Redesigning a minibinder against a Paenibacillus GAF domain-containing protein

The binder covered two adjoining surfaces of a GAF domain-containing protein from Paenibacillus. One was the target's N-terminal helix, rich in exposed hydrophobic side chains. The other was a set of strands where tryptophan and leucine lay among charged residues.

Target sequence: MAWWNEVRQMIYPSMEENVDQEIQQELDSLCKITTSDFSGLAWIDLQDSRIRWLYVSGNTNERYKRLAQKLGRGLAGLVMKLGRPIIIDAVMNEKELSRLQHDYPIMLVEHLHTALAVPIKLQDETRAVLLIGNRSDRYYEDNDLHLVSNLIDRFEQLLQ

Starting design, a 90-residue minibinder: DDFFLFFLSEEEYLEYKADLFYYRAQLSIRIFRMFNRVKRFLKKHGFYNEEVEELMEEYAERFKNASPSDIFSLMEEFYDDLKKLVEKQQ

Predicted structure:
């Protein structure tokens, strides 16, 4: 009974288990810990291999829901393709900022000037991307990467 | 007599489609999580073998192609088939 009841609960979601709320809480906390205006978790959809921002904190609109990038496209697609962190430093002028935001739509729709994005690997494959970002020119440094990296295991635990 | 389809403006239709893809992507997280947790549990208890792996791969493809309305029925089939296979090995 308990043996198969446990397996049954793994197949059917329990009413007391809400992974969406836990992911949201972790993103909210990440904004506080890293002094960031925005955080988000992107996921690759198995059916169409498109990368979508499924959970966000500090967003100013709902446009992130319409972003569906291919592997290698956009910030999340690039992080997934490369399998390593990317730091987007503030640029010196409006022309460069506009170009940067055009290349990275998540930064465009949330008006981000800086970002730090890291891969989340599940079963040896990058399946998600965790992002923090600021609307000011505040740079992300190695300490910010360290803080985000300490939380990767928690997100891995929630996603699997 | 398709009032639902007449009811949607272009903007509402685009929002409806974006919501469907968003929901589907969230569903794919839950399906991935389901398979991974079942796999770990069966490995922990010594029941994960080639037959179980083949069954799970078959269902992974079926879940990938399923409509949202079929998901619970498919979960039931997966549970029943998995239980039958594992109990046969005991």
């Amino acid at each position: 009974m308990a043996w198969w009841n446990e397996v049954r609960q793994m197949i059917y979601p329990s009413m007391e288990e809400n992974v969406d709320q836990e992911i949201q809480q972790e993103l909210d906390s990440l904004c506080k810990i890293t002094t960031s205006d925005f955080s988000g978790l992107a996921w690759i959809d198995l059916q169409d291999s498109r990368i979508r921002w499924l959970y966000v904190s500090g967003n100013t609109n709902e446009r992130y829901k319409r972003l569906a990038q291919k592997l290698g496209r956009g910030l999340a697609g690039l992080v997934m393709k490369l399998g390593r962190p990317i730091i987007i430093d503030a640029v010196m002028n409006e022309k460069e900022l506009s170009r940067l935001q055009h290349d990275y739509p998540i930064m465009l729709v949330e008006h981000l000037h800086t970002a730090l994005a890291v891969p989340i690997k599940l079963q040896d494959e990058t399946r998600a991307v965790l992002l923090i970002g600021n609307r000011s020119d505040r740079y992300y440094e190695d300490n910010d990467l360290h803080l985000v990296s300490n939380l990767i295991d928690r997100f891995e635990q929630l996603l699997q | 007599d398709d009032f639902f389809l007449f009811f949607l403006s272009e903007e509402e239709y685009l929002e409806y489609k974006a919501d469907l893809f968003y929901y589907r992507a969230q569903l794919s997280i839950r399906i991935f999580r389901m398979f991974n947790r079942v796999k770990r549990f069966l490995k922990k208890h010594g029941f994960y073998n080639e037959e179980v792996e083949e069954l799970m791969e078959e269902y992974a493809e079926r879940f990938k192609n399923a409509s949202p309305s079929d998901i619970f029925s498919l979960m039931e089939e997966f549970y029943d088939d998995l239980k039958k296979l594992v109990e046969k090995q005991q």

The binder's second helix ran across both surfaces, and its fourth lay against the N-terminal helix. Nothing was tested at the bench, so all structures and effects on binding are computed. Each trial changed the working design and was compared with it.

Trial 1 combined Arg37Gln, Lys64Trp, Glu76Met and Tyr79Val. Arg37 had paired with the target's Glu17, Lys64 had touched Leu46 and Gln47, Glu76 had met Tyr12, and Tyr79 had covered Trp4, Val7, Arg8 and Ile11. With these changes introduced, the predicted verdict was weaker binding, and they were dropped. Gln37 lost the salt bridge, Met76 only grazed Tyr12, and Val79 no longer reached Trp4 or Val7. Any of these losses could have contributed.

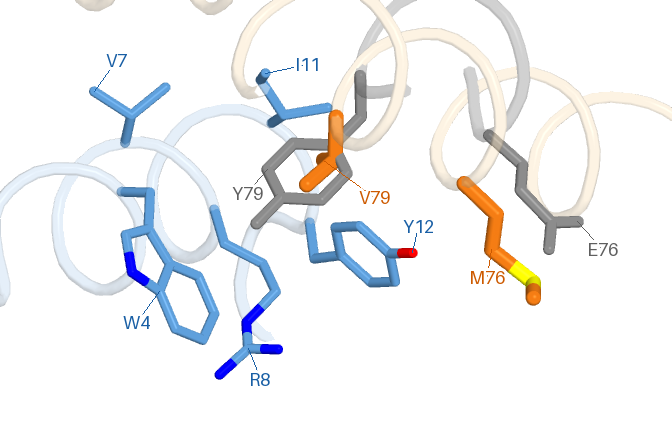
Tyr79Val and Glu76Met near the target's Trp4, Ile11 and Tyr12, with old side chains gray, new ones orange and target residues blue. Dashes in these pictures mark polar contacts in a single prediction; a bond that most other predictions lack is treated as absent in the text.

Trial 2 made Ala25Leu and Phe32Tyr. Ala25 had rested against the target's Asp45 and Leu54, and Phe32 against Trp43, Leu122, Gln123 and Arg127. This variant was predicted to bind about as well as the working design, which stayed. Leu25 additionally reached Arg52 and Tyr32 kept most of the ring's contacts, but the binder's Tyr22 and Arg24 each lost a polar interaction. Gains and losses may have cancelled.

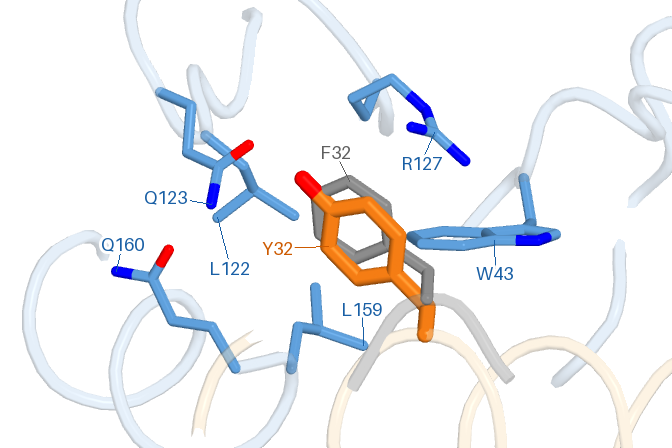
Phe32Tyr beside the target's Trp43, Leu122, Gln123 and Arg127.

Trial 3 made Lys83Tyr, where the fourth-helix lysine had leaned on the target's Trp4. In the calculations the change appeared neutral, and it was not kept. The tyrosine touched Met1 as well as Trp4, but extra contact at the chain's tip apparently added little here.

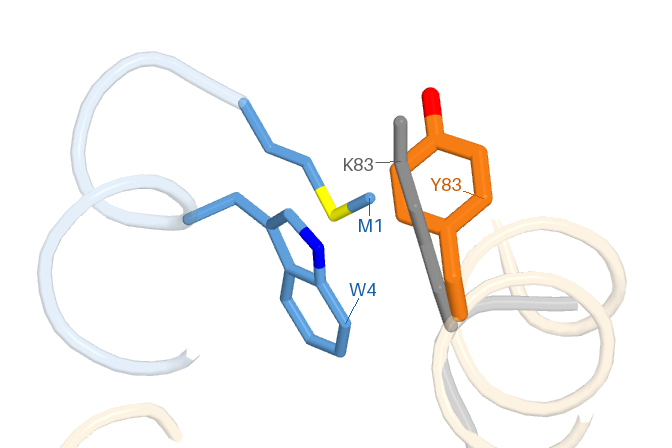
Lys83Tyr beside the target's Met1 and Trp4.

Trial 4 made Arg24Lys, Arg30Tyr, Arg33Asn and Asn36Ser along the second helix. Arg24 had formed salt bridges with the target's Asp45 and Asp48, Arg30 with Asp20, and Arg33 with Glu17, while Asn36 had hydrogen-bonded to Gln123. Predicted affinity fell sharply, and the set was discarded. The binder could not be placed reliably on the target, so the new contacts were unknown. Disturbing so much of the polar network at once was a plausible cause.

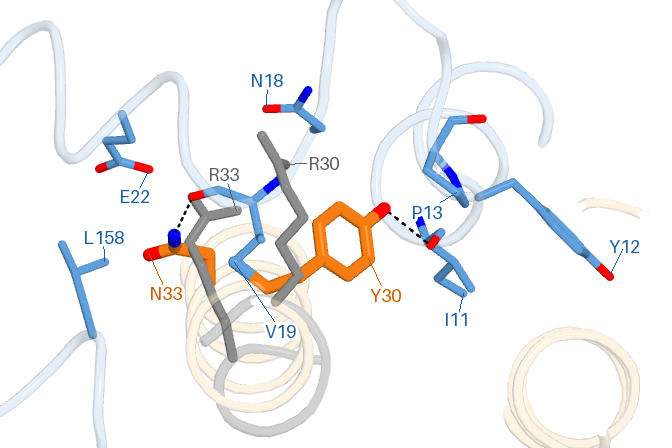
Arg33Asn and Arg30Tyr, drawn with target residues including Tyr12, Val19, Glu22 and Leu158.

Trial 5 made Arg24Met, Met34Phe, Phe72Leu and Glu76Ser. Arg24 had engaged the target's Asp45, Gln47 and Asp48, Met34 had touched Ile11, Phe72 had brushed Tyr12, and Glu76 had rested on it. Placed in the working design, these changes shifted modelled binding unfavorably and were left out. Phe34 still met Ile11 and Leu72 found Met15, but Ser76 had no lasting partner and Met24 scarcely reached the acidic patch. Removing the charge there may have hurt, though it was not tested alone.

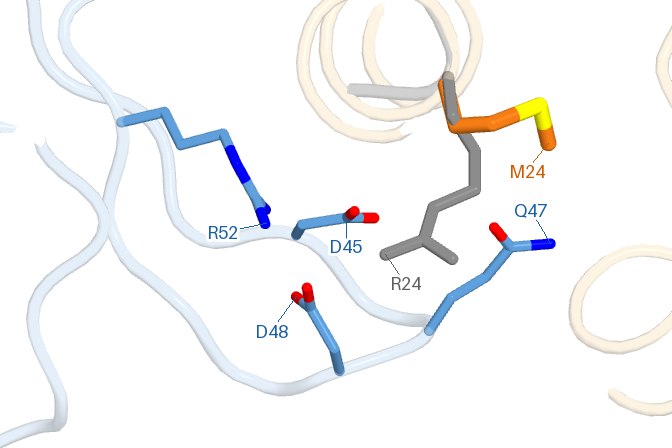
Arg24Met near the target's Asp45, Gln47, Asp48 and Arg52.

Trial 6 paired Arg33Met with Phe78Val. Besides its salt bridge, Arg33 had hydrogen-bonded to the backbone of the target's Leu158 and lain along Val19, Leu159 and Gln160. Phe78 had touched Ile11. With both introduced, the forecast was impaired binding, so neither was kept. Met33 preserved the packing but neither polar interaction, and Val78 still met Ile11. The missing polar group or the smaller side chain at 78 could explain the decline.

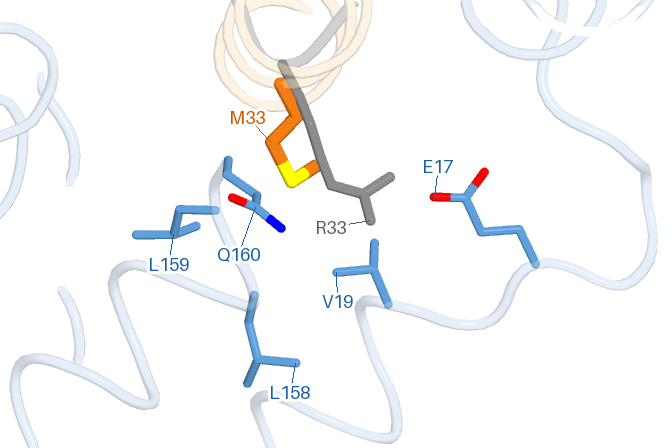
Arg33Met among the target's Glu17, Val19, Leu158, Leu159 and Gln160.

Trial 7 made Met75Tyr, at a position facing the target's Ile11 and Tyr12. The variant was expected to bind much like the working design and was set aside. The ring met the same residues, which suggested that bulk alone offered nothing here.

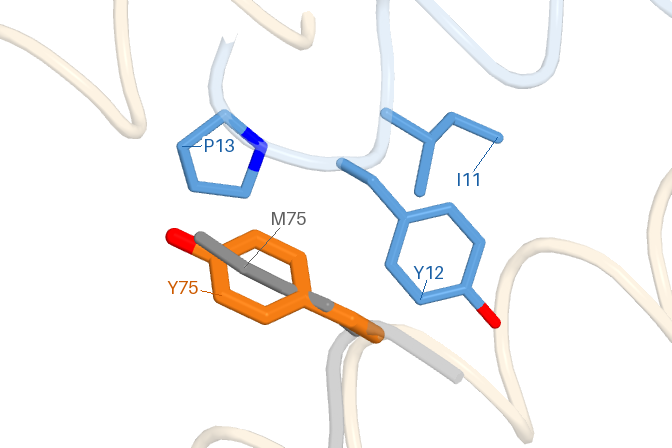
Met75Tyr beside the target's Ile11, Tyr12 and Pro13.

Trial 8 made Ile29Glu, where the isoleucine had nestled against the target's Trp43, Leu54 and Tyr55. By the model's account this was neutral, and Ile29 stayed. The glutamate kept that packing, reached Leu159 and hydrogen-bonded to Tyr55, perhaps offsetting its closeness to the like-charged Asp20. The binder's Arg24 lost its salt bridges while others formed elsewhere, so those pairs did not seem indispensable.

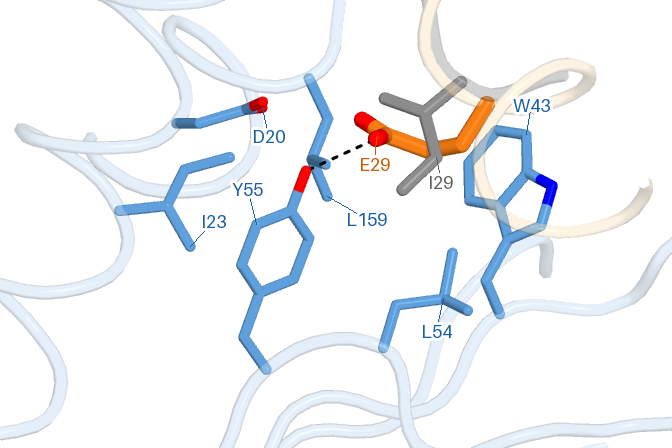
Ile29Glu among the target's Asp20, Trp43, Leu54 and Tyr55.

Trial 9 made Lys64Arg in the third helix, where the lysine had touched the target's Leu46 and Gln47. Computed affinity was maintained, and the change was not adopted. Arginine kept the Leu46 contact and a hydrogen bond from the binder's backbone to Gln47, which probably depended little on the side chain.

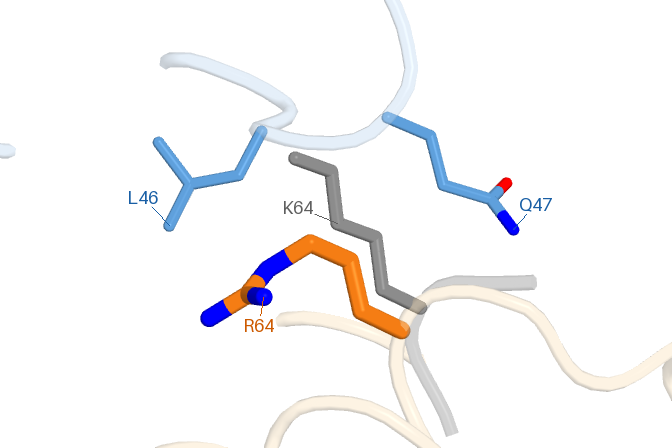
Lys64Arg beside the target's Leu46 and Gln47.

Trial 10 combined Tyr22Val, Ala25Arg, Phe32Met and Lys83Ala. Tyr22 had touched the target's Leu54 and Lys65 and hydrogen-bonded to the Leu54 backbone. Ala25 had faced Asp45 and Leu54, Phe32 the patch around Trp43, and Lys83 Trp4. Together the changes shifted predicted binding far for the worse and were discarded. No trustworthy bound arrangement emerged. Losing both rings, or putting an arginine near the target's Arg52, might have been responsible.

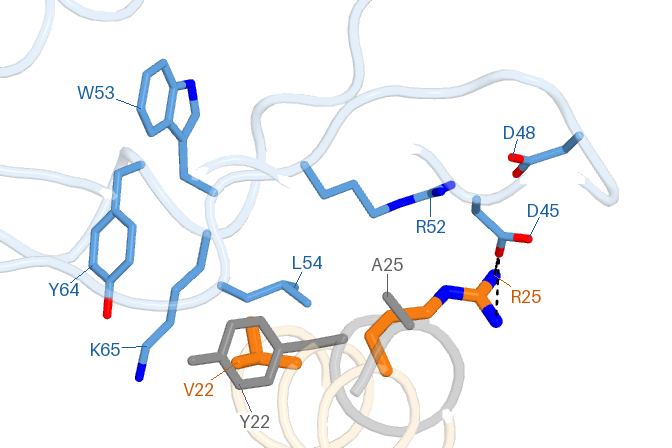
Ala25Arg and Tyr22Val near the target's Asp45, Arg52, Leu54 and Lys65.

Trial 11 made Gln26Leu and Ser28Gly. Gln26 had touched the target's Leu54, and Ser28 had hydrogen-bonded to Trp43. With the pair introduced, the modelled verdict was no real change, and the working design stood. Leu26 extended to Tyr55, possibly making up for the hydrogen bond that glycine could not supply.

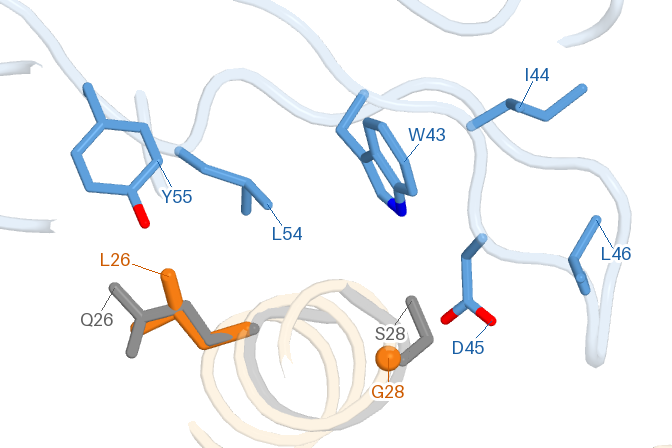
Gln26Leu and Ser28Gly near the target's Trp43, Leu54 and Tyr55.

Trial 12 made Tyr79Asn, replacing the ring that had spanned the target's Trp4, Val7, Arg8 and Ile11. This variant was predicted to bind more tightly and became the working design. Asn79 hydrogen-bonded to Trp4 and touched Ile11 and Tyr12, while the binder's Val38, Met75 and Glu87 reached Val7, Pro13 and Met1, respectively. A compact polar residue may have let the helices settle together. Valine in trial 1 was also small, but its side chain could not hydrogen-bond and it came with other changes.

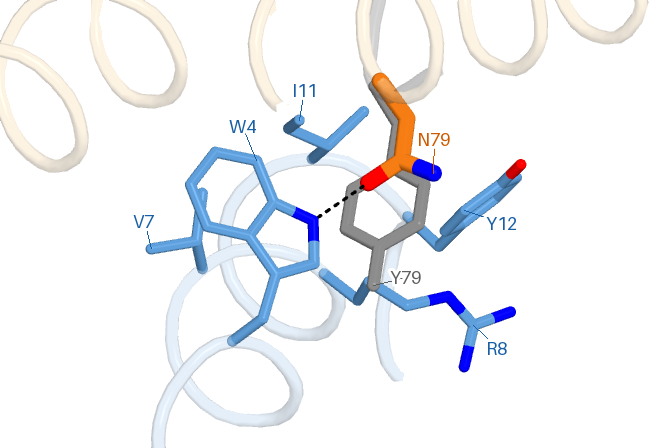
Tyr79Asn near the target's Trp4, Ile11 and Tyr12.

Trial 13 made Gln26Ala, trimming a side chain that had touched the target's Leu54. The change appeared neutral in the prediction and was not retained. Alanine hardly reached Leu54, suggesting, along with trial 11, that this position mattered little.

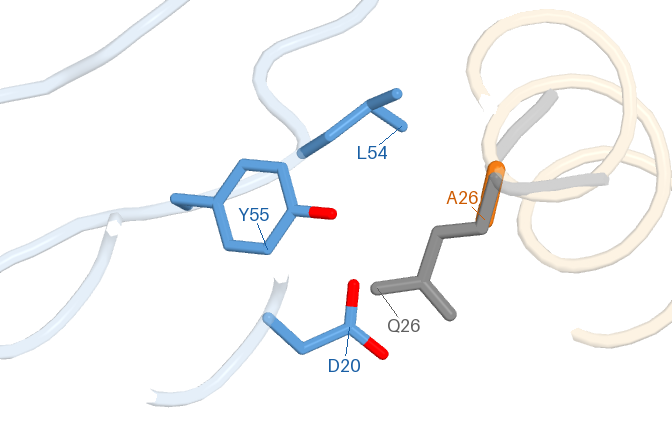
Gln26Ala near the target's Asp20, Leu54 and Tyr55.

Trial 14 made Asp80Asn, at a fourth-helix position with no persistent target partner. Predicted affinity held level, and Asp80 stayed. The asparagine found no partner either. The binder's Arg33 and Arg37 lost their salt bridges to Glu17 at no evident cost, so these were probably secondary.

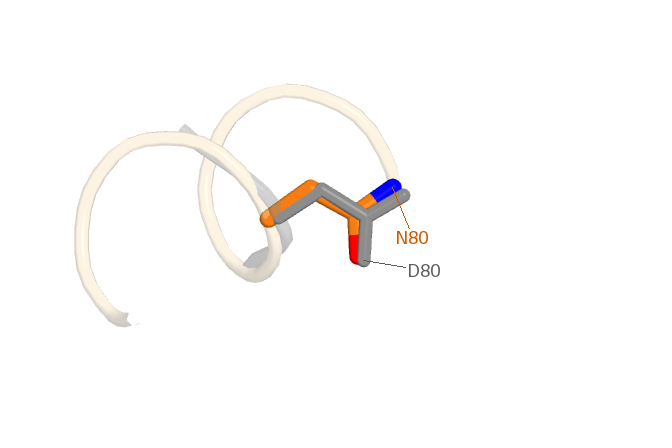
Asp80Asn, with no target residue close enough to be drawn.

Trial 15 paired Met75Lys with Lys83Tyr. Met75 had touched the target's Ile11, Tyr12 and Pro13, and Lys83 had touched Trp4. Placed in the working design, the pair shifted computed binding favorably, and both were carried forward. Lys75 still lay along Ile11 and Tyr12, hydrogen-bonded to the Ile11 backbone and formed a salt bridge with Glu16. Tyr83 covered Met1 and Trp4 and hydrogen-bonded to the Met1 backbone. Its neutral showing in trial 3 hinted at a role for Lys75, but that test preceded Asn79, so the credit could not be divided.

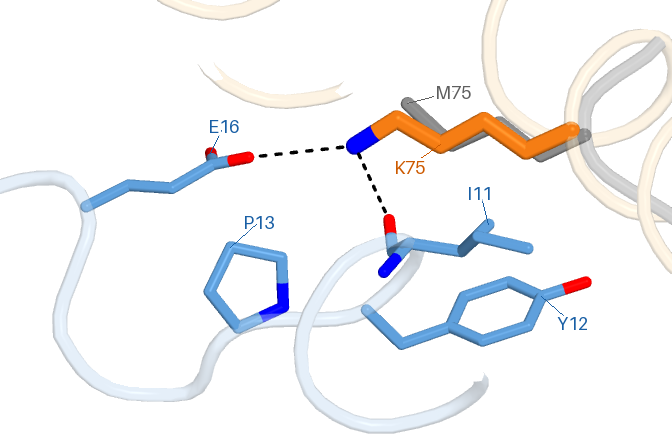
Met75Lys near the target's Ile11, Tyr12, Pro13 and Glu16.

Trial 16 made Ile29Leu, Arg30Leu, Phe32Tyr and His45Lys. Ile29 had touched the target's Trp43, Leu54, Tyr55 and Leu159, Arg30 had paired with Asp20, Phe32 had met Trp43, Leu122 and Arg127, and His45 had lacked a regular partner. With these introduced, the predicted verdict was improvement, and all were kept. Leu29 and Tyr32 largely preserved the old packing, Leu30 only skimmed Val19, and Lys45 reached Trp3. The binder's Asp19 also paired with Arg66, and its Tyr22 and Arg40 gained hydrogen bonds to the backbone of Trp53 and Gln160. The second helix may have seated better overall, but no single change could be credited.

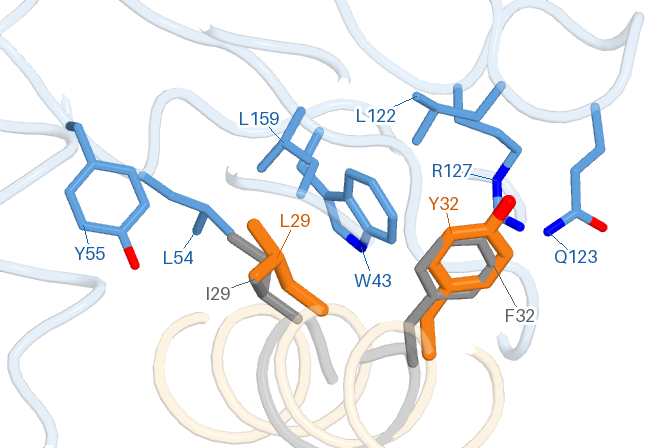
Phe32Tyr and Ile29Leu beside the target's Trp43, Leu54, Leu122, Arg127 and Leu159.

That variant was the best overall, carrying Ile29Leu, Arg30Leu, Phe32Tyr, His45Lys, Met75Lys, Tyr79Asn and Lys83Tyr. It was predicted to bind far better than the starting design, and its interface was modelled with confidence, although the salt bridge from Lys75 to the target's Glu16 did not persist.

Final design: DDFFLFFLSEEEYLEYKADLFYYRAQLSLLIYRMFNRVKRFLKKKGFYNEEVEELMEEYAERFKNASPSDIFSLKEEFNDDLYKLVEKQQ

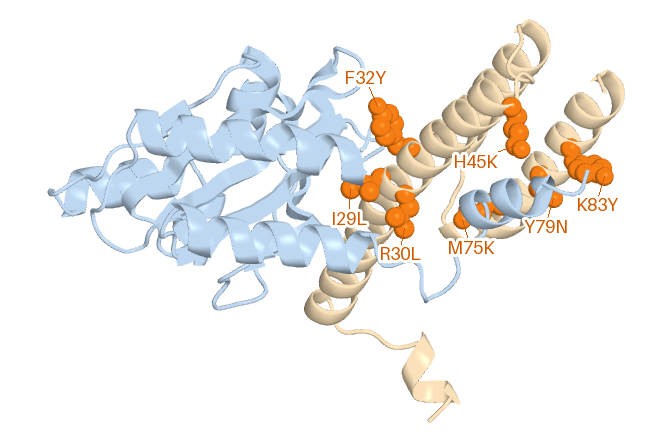
The final complex, with the target pale blue, the binder pale orange and side chains that differ from the start as orange spheres.

Along the target's N-terminal helix, the predictions favored hydrophobic cover from binder positions 34, 38, 41, 42, 47 and 78, joined by residues able to both pack and hydrogen-bond. Asn79 beside Trp4 had the clearest support, while Lys75 and Tyr83 were supported as a pair. Over the strands, the favored design had aromatic rings at 22 and 32 and leucine at 29 against the target's Trp43 and Leu54, though glutamate was tolerated at 29. It retained Arg24 near Asp45 and Asp48, and Arg33 at the Leu158 backbone, while binder positions 26 and 80 looked permissive. The predictions argued against stripping several second-helix arginines or both rings at once, although those warnings came only from combined changes, and they gave no reward for bulk alone at 75.